User: The target is a (2Fe-2S) ferredoxin domain-containing protein from Bradymonadales.

Target sequence: MKPVDTSFCLAHLLVCVNERHGSSLPSCANKDAEAIYQRLRDWIEAHGMLSRIWLTRTGCLGWCHVQGTTVAIYPQNIWYRALTLEDCDRLIAEHLEPLLR

Starting antibody Fv, with heavy (HC) and light (LC) chains each numbered sequentially: VH: EVQLQESGPSLVKPSQTLSLTCSVTGDSITSDMWSWIRKFPGNKLEYMGYIGVFGFTYYHPSLKSRISITRDTSKNQYYLQLNSVTTEDTATYYCASYDGDVWGAGTTVTVSS VL: DIVLTQSPATLSVTPGDSVSLSCRASQSVYSALHWYQQKSHESPRLLIKYASKLVSGIPSRFSGSGSGTDFTLSINSVETEDFGMYFCQQTLKYPYTFGGGTKLEIK

Folding the sequences together gives this model.
Amino acid sequence: MKPVDTSFCLAHLLVCVNERHGSSLPSCANKDAEAIYQRLRDWIEAHGMLSRIWLTRTGCLGWCHVQGTTVAIYPQNIWYRALTLEDCDRLIAEHLEPLLR
Amino acid sequence: EVQLQESGPSLVKPSQTLSLTCSVTGDSITSDMWSWIRKFPGNKLEYMGYIGVFGFTYYHPSLKSRISITRDTSKNQYYLQLNSVTTEDTATYYCASYDGDVWGAGTTVTVSS
Amino acid sequence: DIVLTQSPATLSVTPGDSVSLSCRASQSVYSALHWYQQKSHESPRLLIKYASKLVSGIPSRFSGSGSGTDFTLSINSVETEDFGMYFCQQTLKYPYTFGGGTKLEIK
């Protein structure tokens, strides 16, 4: 196996888009999970940060909620559950905008 | 109560720079993100850009070469500069909070010889 | 760019009528669609955010519905102060865009 140099990465955003069709178990995603991913990607791209702020769709992150999705930010180790599309702009302002300095 | 008010010239000649000020009262400009939006004759609205909490900006791609949004935190003001204006920049200019909840009254700018 | 198409362009009604205004997006904006009112000589006023969330202080006769590409603003029992322009806006992708507007006018 070969190591990867991650020193260029300022933040890695993990967005749960996991859906459980026909299950009684809550999923980490809702209909807006993909919208949240797309909004975050659009912001990162518009600010020229695609190489420095990494964004990944994930399966279940272990904090499923019916009101919204789970987003985690590393290496900062910041976690949100029940994140809505409206919450995205607050997440951007609090955690991503400071990385543009 | 947050209030926004635009100020600046109502008439600008082609090829000059349009400069507008938005004065913010009732909140610190560093606690939110702030936008410029314009309305052309014929009721077409255009989102021009914003300035973020830490002072970074986003600009509409069609304006990117001509626009600048800045702020002065000591005066609690933010600014629009639009370079090399033409008659097509004639519009009513609004400052607004990023979420669109609070708007200034708007200022009409005519670009004419 | 995401194009928002509003219809009808003009809607003439009598106070007390209930109305629906349409906004269609050229591609999915999910729930990132907002509704504004603008009366003559006034600035825009946010009515509905994220397709269906009523803004604090806006009368409950206003409601929004839809997701993806098709959105509706409904006014139950139009009042005289409701006449003016109505715009939809998307904030999913840059550049943010507005619809061309619907004029609500007295019959």

Expert: All structures and binding changes here come from a model's predictions, not from laboratory measurements.

User: The first step puts isoleucine in place of HC Tyr58, which rests against the target's Ala46 from CDR-H2. What happens?

Expert: The modelled interface deteriorates sharply, and no reliable pose emerges. A shorter, branched side chain may be unable to cover Ala46 as the flat ring does.

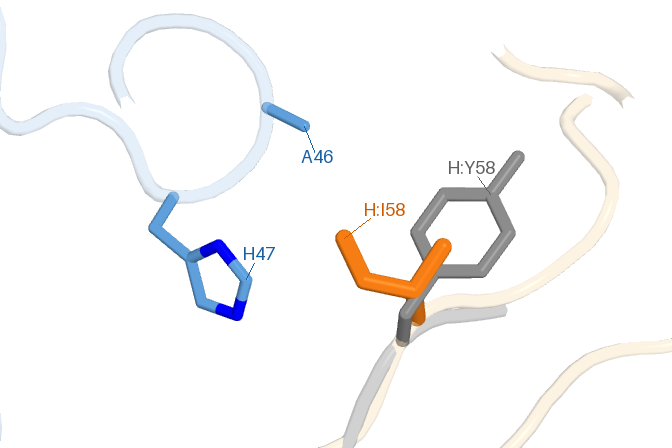
Isoleucine in place of HC Tyr58 near target Ala46 and His47, with the old side chain gray, the new orange and target residues blue. In every panel, a dashed line is a polar contact in that particular model; a bond that most other predictions lack is treated as absent in the text.

User: What about tryptophan in place of HC Met33, a CDR-H1 residue with no consistent target contact?

Expert: Computed binding goes up, making this the best design so far. Trp33 lies against the target's Asp89, Ile92 and Ala93 and hydrogen-bonds to Glu97. Its broad ring probably fills unused space while offering the carboxylate an NH. Elsewhere, HC Thr57 gains a backbone hydrogen bond with the target's His47, and LC Tyr94 stops packing against Trp43.

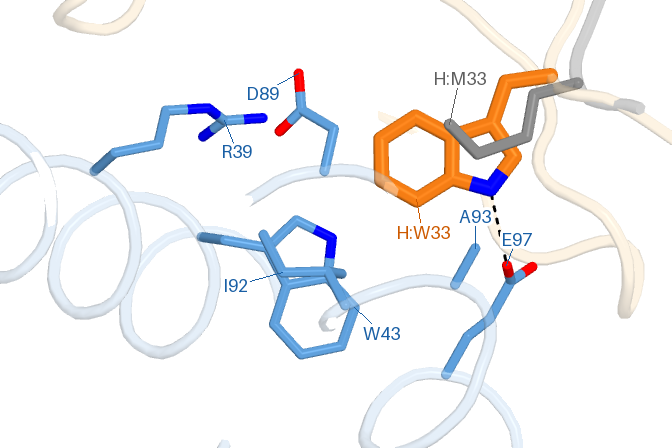
Tryptophan in place of HC Met33, with target Trp43, Asp89, Ile92, Ala93 and Glu97.

User: With Trp33 kept, how does asparagine do in place of LC Ser52, which makes no lasting target contact from CDR-L2?

Expert: Predicted binding is essentially unchanged, so serine stays. Asparagine does not engage the target either.

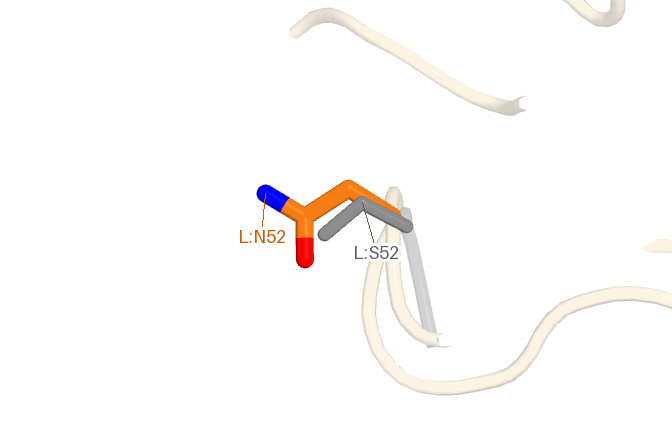
Asparagine in place of LC Ser52, with no target residue close enough to draw.

User: HC Phe54, in CDR-H2, touches the target's Glu97, Pro98 and Arg101 and has a backbone hydrogen bond with Glu97. What does isoleucine do in its place?

Expert: The modelled interface holds level, and the swap is not kept. Isoleucine retains both Glu97 contacts but loses the other two, suggesting that the ring adds little.

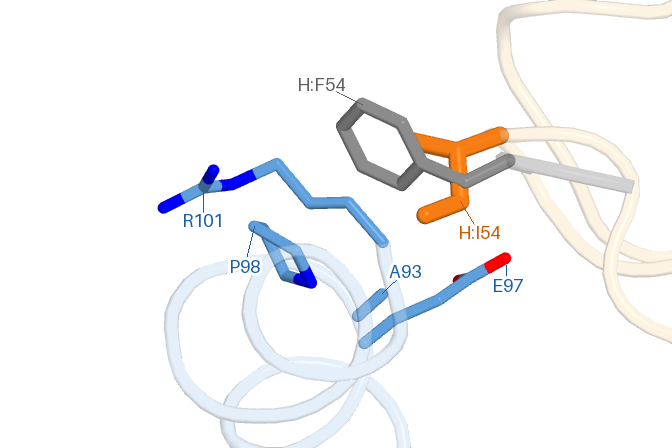
Isoleucine in place of HC Phe54, with target Glu97, Pro98 and Arg101.

User: And tyrosine in place of its neighbour HC Val53, which also has a backbone hydrogen bond with the target's Glu97?

Expert: That is expected to be a weaker binder, so valine remains. Tyrosine keeps the bond and adds packing against the target's Ala93. The contacts do not explain the decline, though the ring may be too bulky.

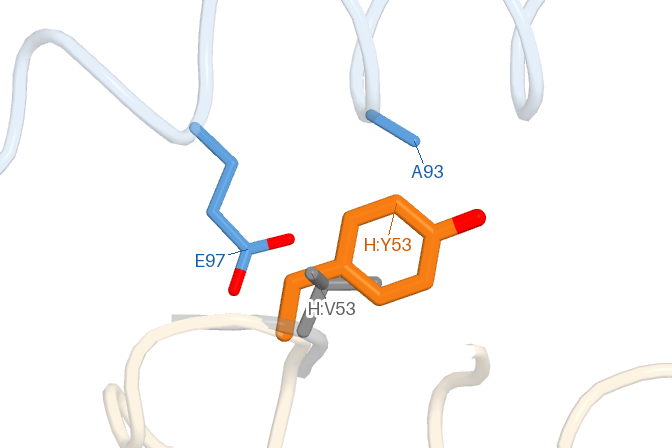
Tyrosine in place of HC Val53, with target Ala93 and Glu97.

User: This step puts isoleucine in place of HC Tyr50 and valine in place of LC Leu92. The tyrosine, in CDR-H2, hydrogen-bonds to the target's Trp43, while the CDR-L3 leucine touches Ala35. How does the pair fare?

Expert: It is far less likely to bind, by the model, which finds no convincing placement. Losing the tyrosine's hydrogen bond is a plausible cause, but the two effects cannot be separated.

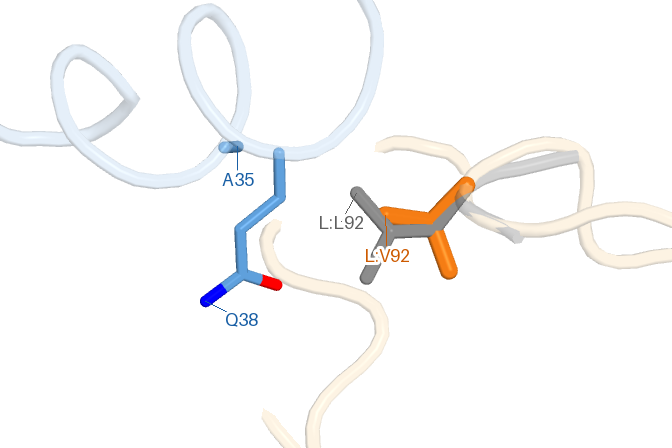
Valine in place of LC Leu92, overlaid on the earlier design's pose, with target Ala35 and Gln38.

User: Suppose tryptophan goes in place of HC Tyr58, now just grazing the target's Ala46, and leucine in place of LC Tyr30, which lies against Glu34 and Ala35 from CDR-L1?

Expert: Computed binding drops steeply, leaving no trustworthy pose. Tryptophan might crowd its site, or leucine might cover the target's helix poorly. Both tyrosines stay.

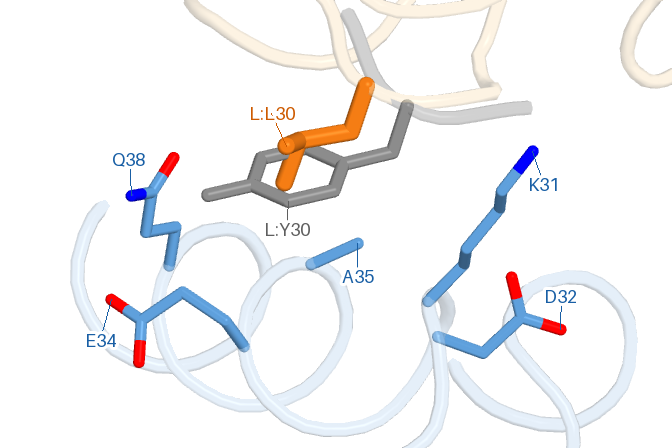
Leucine in place of LC Tyr30, with target Glu34, Ala35 and Gln38.

User: What about asparagine in place of HC Tyr98, plus tryptophan in place of LC Tyr50? The CDR-H3 tyrosine hydrogen-bonds to the target's Arg39 and Asp89 and leans on Asp89. The other, in CDR-L2, covers Leu85 and Glu86.

Expert: Predicted binding hardly moves, and the pair is set aside. Trp50 covers the same residues, whereas Asn98 only brushes Asp89. New contacts with the target's Trp43, Ala46 and His47 appear elsewhere, so gains and losses may cancel.

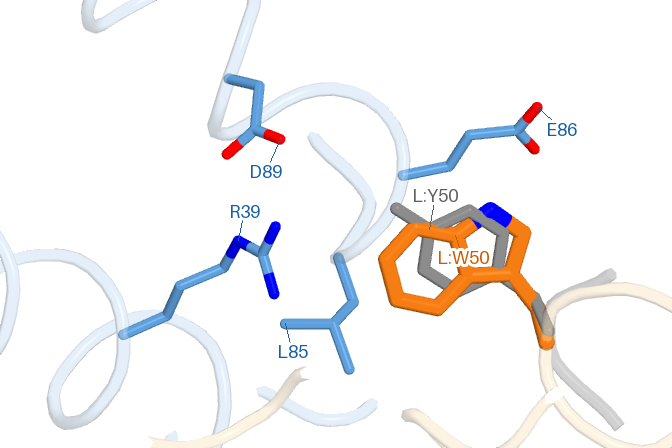
Tryptophan in place of LC Tyr50, with target Leu85, Glu86 and Asp89.

User: How does arginine alone do in place of LC Tyr50, over the target's Leu85 and Glu86?

Expert: The model rates this variant much less likely to bind and cannot place it with confidence. Arginine could complement Glu86, but LC Lys49 and Lys53 already pair with that residue. An aromatic face against Leu85 probably matters more than another positive charge.

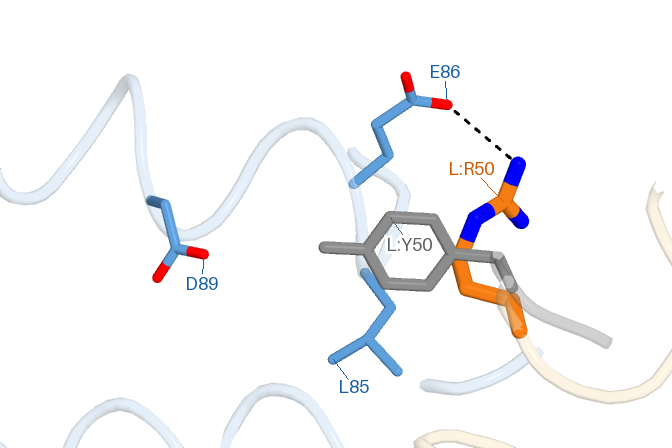
Arginine in place of LC Tyr50, with target Leu85, Glu86 and Asp89.

User: And asparagine alone in place of HC Tyr98, the hydrogen-bond partner of the target's Arg39 and Asp89?

Expert: The modelled interface improves, and this becomes the best design so far. Asn98 scarcely reaches Asp89, but HC Trp33 now meets the target's Trp43, HC Tyr50 hydrogen-bonds to His47 and HC Tyr58 packs against Ala46. A few contacts lapse, including HC Thr57's bond with His47. The smaller residue may let the surrounding aromatics settle better. In the earlier pair, LC Trp50 apparently offset this benefit.

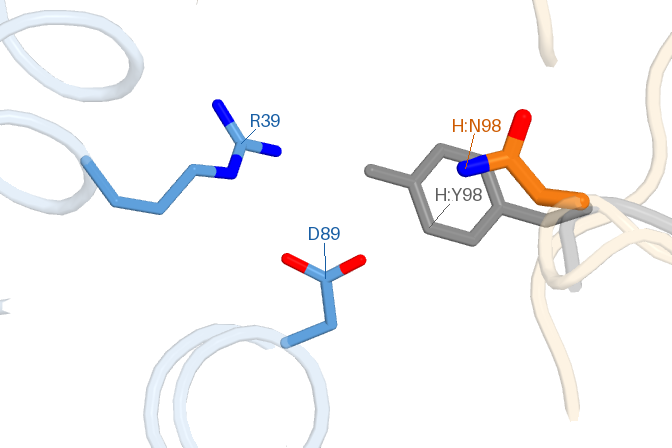
Asparagine in place of HC Tyr98, with target Arg39 and Asp89.

User: Carrying Trp33 and Asn98 forward, what does asparagine do in place of HC Phe54, which now touches the target's Glu97 and Pro98?

Expert: Computed binding stays about the same, so the swap is dropped. Pro98 is lost, but the packing and backbone hydrogen bond with Glu97 persist. A bond made through the backbone plausibly depends little on the side chain.

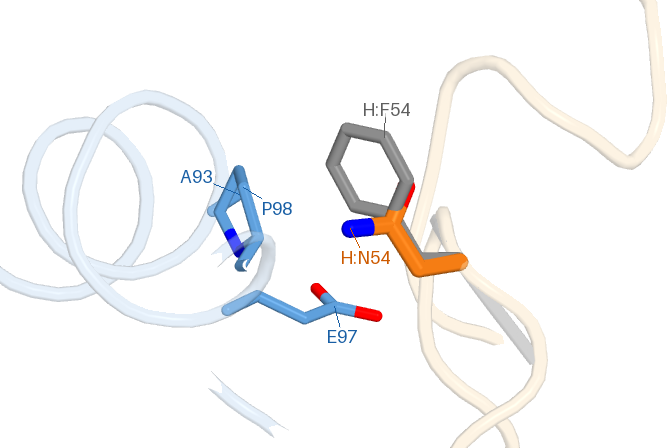
Asparagine in place of HC Phe54, with target Glu97 and Pro98.

User: What of lysine in place of HC Gly52, which makes only glancing contact with the target's Glu97 from CDR-H2?

Expert: A much weaker binder is expected, with no dependable pose. Despite the nearby negative charge, there may be no room for a side chain, or the loop may need glycine's flexibility.

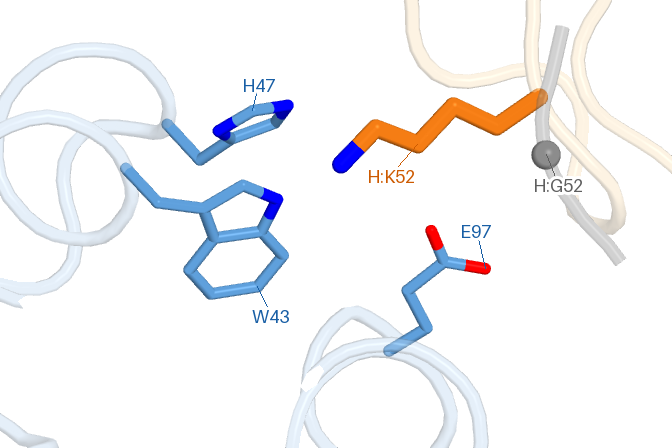
Lysine in place of HC Gly52, with target Trp43, His47 and Glu97.

User: LC Leu92 now skims the target's Ala35, Gln38, Arg39 and Asp42. What if isoleucine takes its place?

Expert: The prediction shows no real change, and leucine is retained. Isoleucine packs against Arg39 while LC Tyr96 stops doing so, perhaps an even trade.

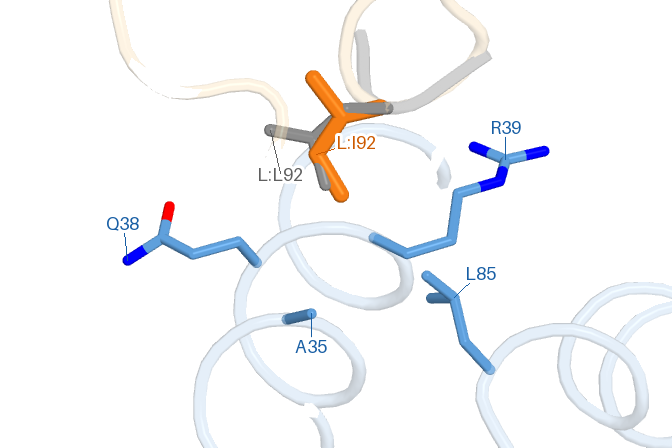
Isoleucine in place of LC Leu92, with target Ala35, Gln38 and Arg39.

User: How about arginine in place of HC Phe54, against the target's Glu97 and Pro98?

Expert: By the model, it is about as likely to bind, and it is not adopted. Arginine preserves the packing and backbone bond but forms no salt bridge with Glu97, so its charge seems to go unused.

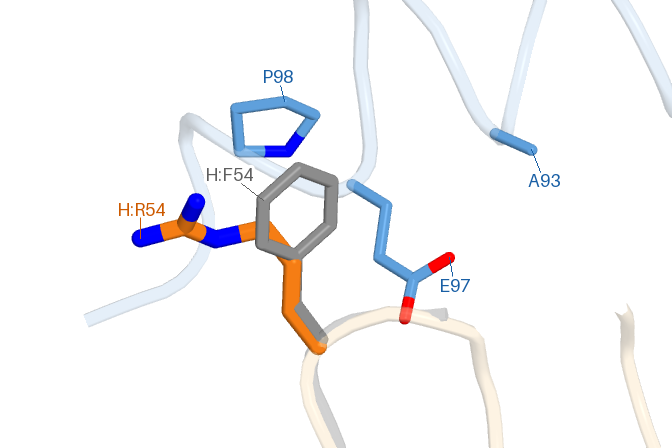
Arginine in place of HC Phe54, with target Glu97 and Pro98.

User: Now take proline in place of HC Phe56, with arginine in place of LC Tyr50. The CDR-H2 phenylalanine contacts the target's Leu100 and Arg101, and the tyrosine Leu85 and Glu86. What results?

Expert: Computed binding goes down, and neither swap is kept. Proline holds only Leu100. Arginine forms a salt bridge with Glu86 but leaves Leu85, and LC Lys49 no longer packs against Glu86. Losing either ring could be responsible. The contacts leave unclear why this variant has a pose when the earlier arginine variant lacked one.

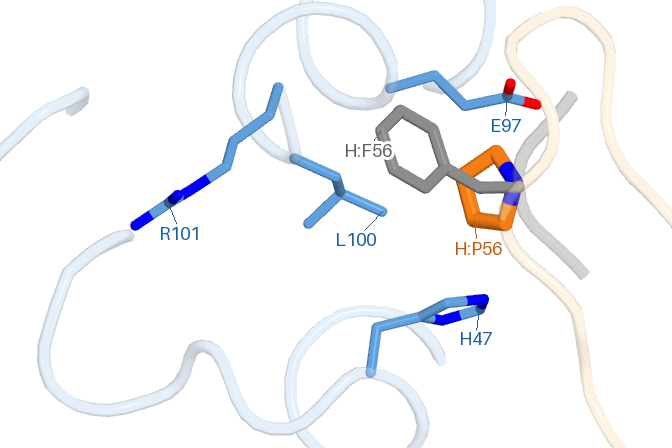
Proline in place of HC Phe56, with target His47, Leu100 and Arg101.

User: What about valine in place of HC Gly52, barely reaching the target's Glu97, and tryptophan in place of LC Tyr94? That CDR-L3 tyrosine packs against Arg39, Trp43 and Ala46, hydrogen-bonds to Arg39 and has a backbone bond with Asp42.

Expert: The modelled interface deteriorates severely, and its pose becomes uncertain. Valine may be as hard to accommodate as lysine, and tryptophan lacks tyrosine's hydroxyl. Either or both could be the cause.

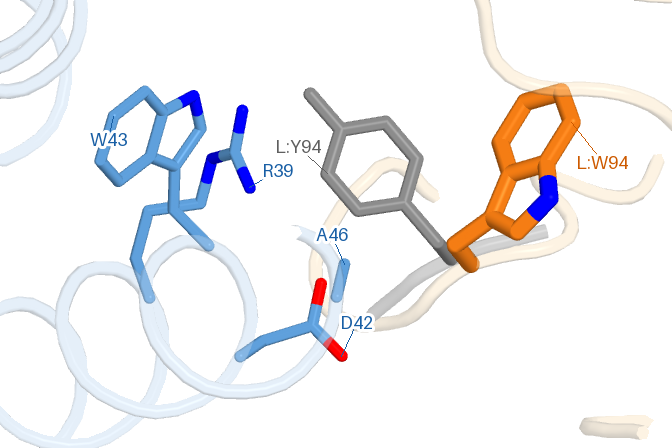
Tryptophan in place of LC Tyr94, with target Arg39, Asp42, Trp43 and Ala46.

User: And threonine in place of HC Phe54, beside the target's Glu97 and Pro98, together with lysine in place of HC Asp101, a CDR-H3 residue without a stable target contact?

Expert: This is expected to be a stronger binder, and both swaps are kept. Thr54 retains the packing and backbone bond and adds a hydrogen bond to Glu97, while HC Val53 now meets the target's Ala93. Lys101 gains no stable contact, though its charge might suit this acidic surface from a distance. Neither swap appears alone, so the credit cannot be assigned.

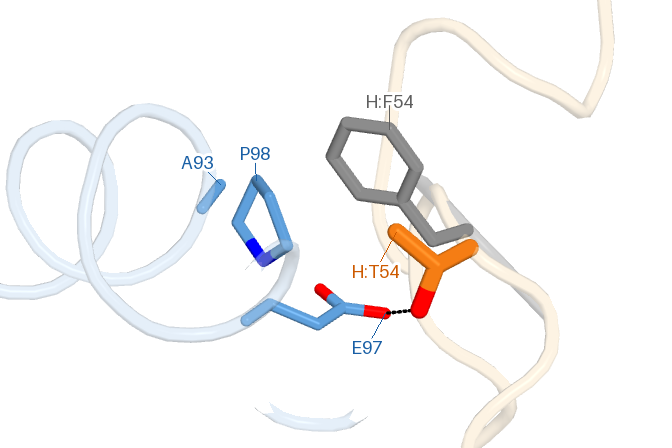
Threonine in place of HC Phe54, with target Ala93, Glu97 and Pro98.

User: Which design is best overall?

Expert: The one with HC Trp33, Thr54, Asn98 and Lys101 and an unchanged LC. It has a confidently modelled interface and is predicted to bind far better than the start.

Its sequence: VH: EVQLQESGPSLVKPSQTLSLTCSVTGDSITSDWWSWIRKFPGNKLEYMGYIGVTGFTYYHPSLKSRISITRDTSKNQYYLQLNSVTTEDTATYYCASNDGKVWGAGTTVTVSS VL: DIVLTQSPATLSVTPGDSVSLSCRASQSVYSALHWYQQKSHESPRLLIKYASKLVSGIPSRFSGSGSGTDFTLSINSVETEDFGMYFCQQTLKYPYTFGGGTKLEIK

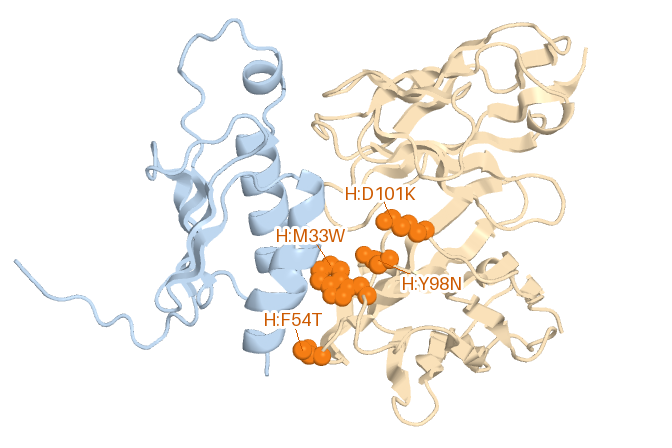
The whole final complex, with the target pale blue, the binder pale orange and the changed side chains as orange spheres.

User: What does this target want from a binder?

Expert: The predictions favor aromatic side chains laid against its helices, many also making hydrogen bonds. Tryptophan at HC 33 spans the target's Trp43, Asp89, Ile92 and Ala93 and bonds to Glu97. HC Tyr50 and Tyr58 serve Trp43, Ala46 and His47, with HC Phe56 reaching Leu100. LC Tyr94 and Tyr96 hold Arg39, LC Tyr30 covers Glu34 and Ala35, and LC Tyr50 covers Leu85 and Glu86, where LC Lys49 and Lys53 supply salt bridges.

Smaller residues are favored nearby: glycine at HC 52, valine over tyrosine at HC 53, and asparagine over tyrosine at HC 98. HC 54 tolerates varied side chains, all keeping the backbone bond with the target's Glu97, and threonine adds a second bond.

The predictions argue against bulk at HC 52 or 53, isoleucine at HC 58 and arginine at LC 50. They also suggest caution in replacing HC Tyr50, HC Phe56, LC Tyr30 or LC Tyr94, although that evidence comes only from paired swaps.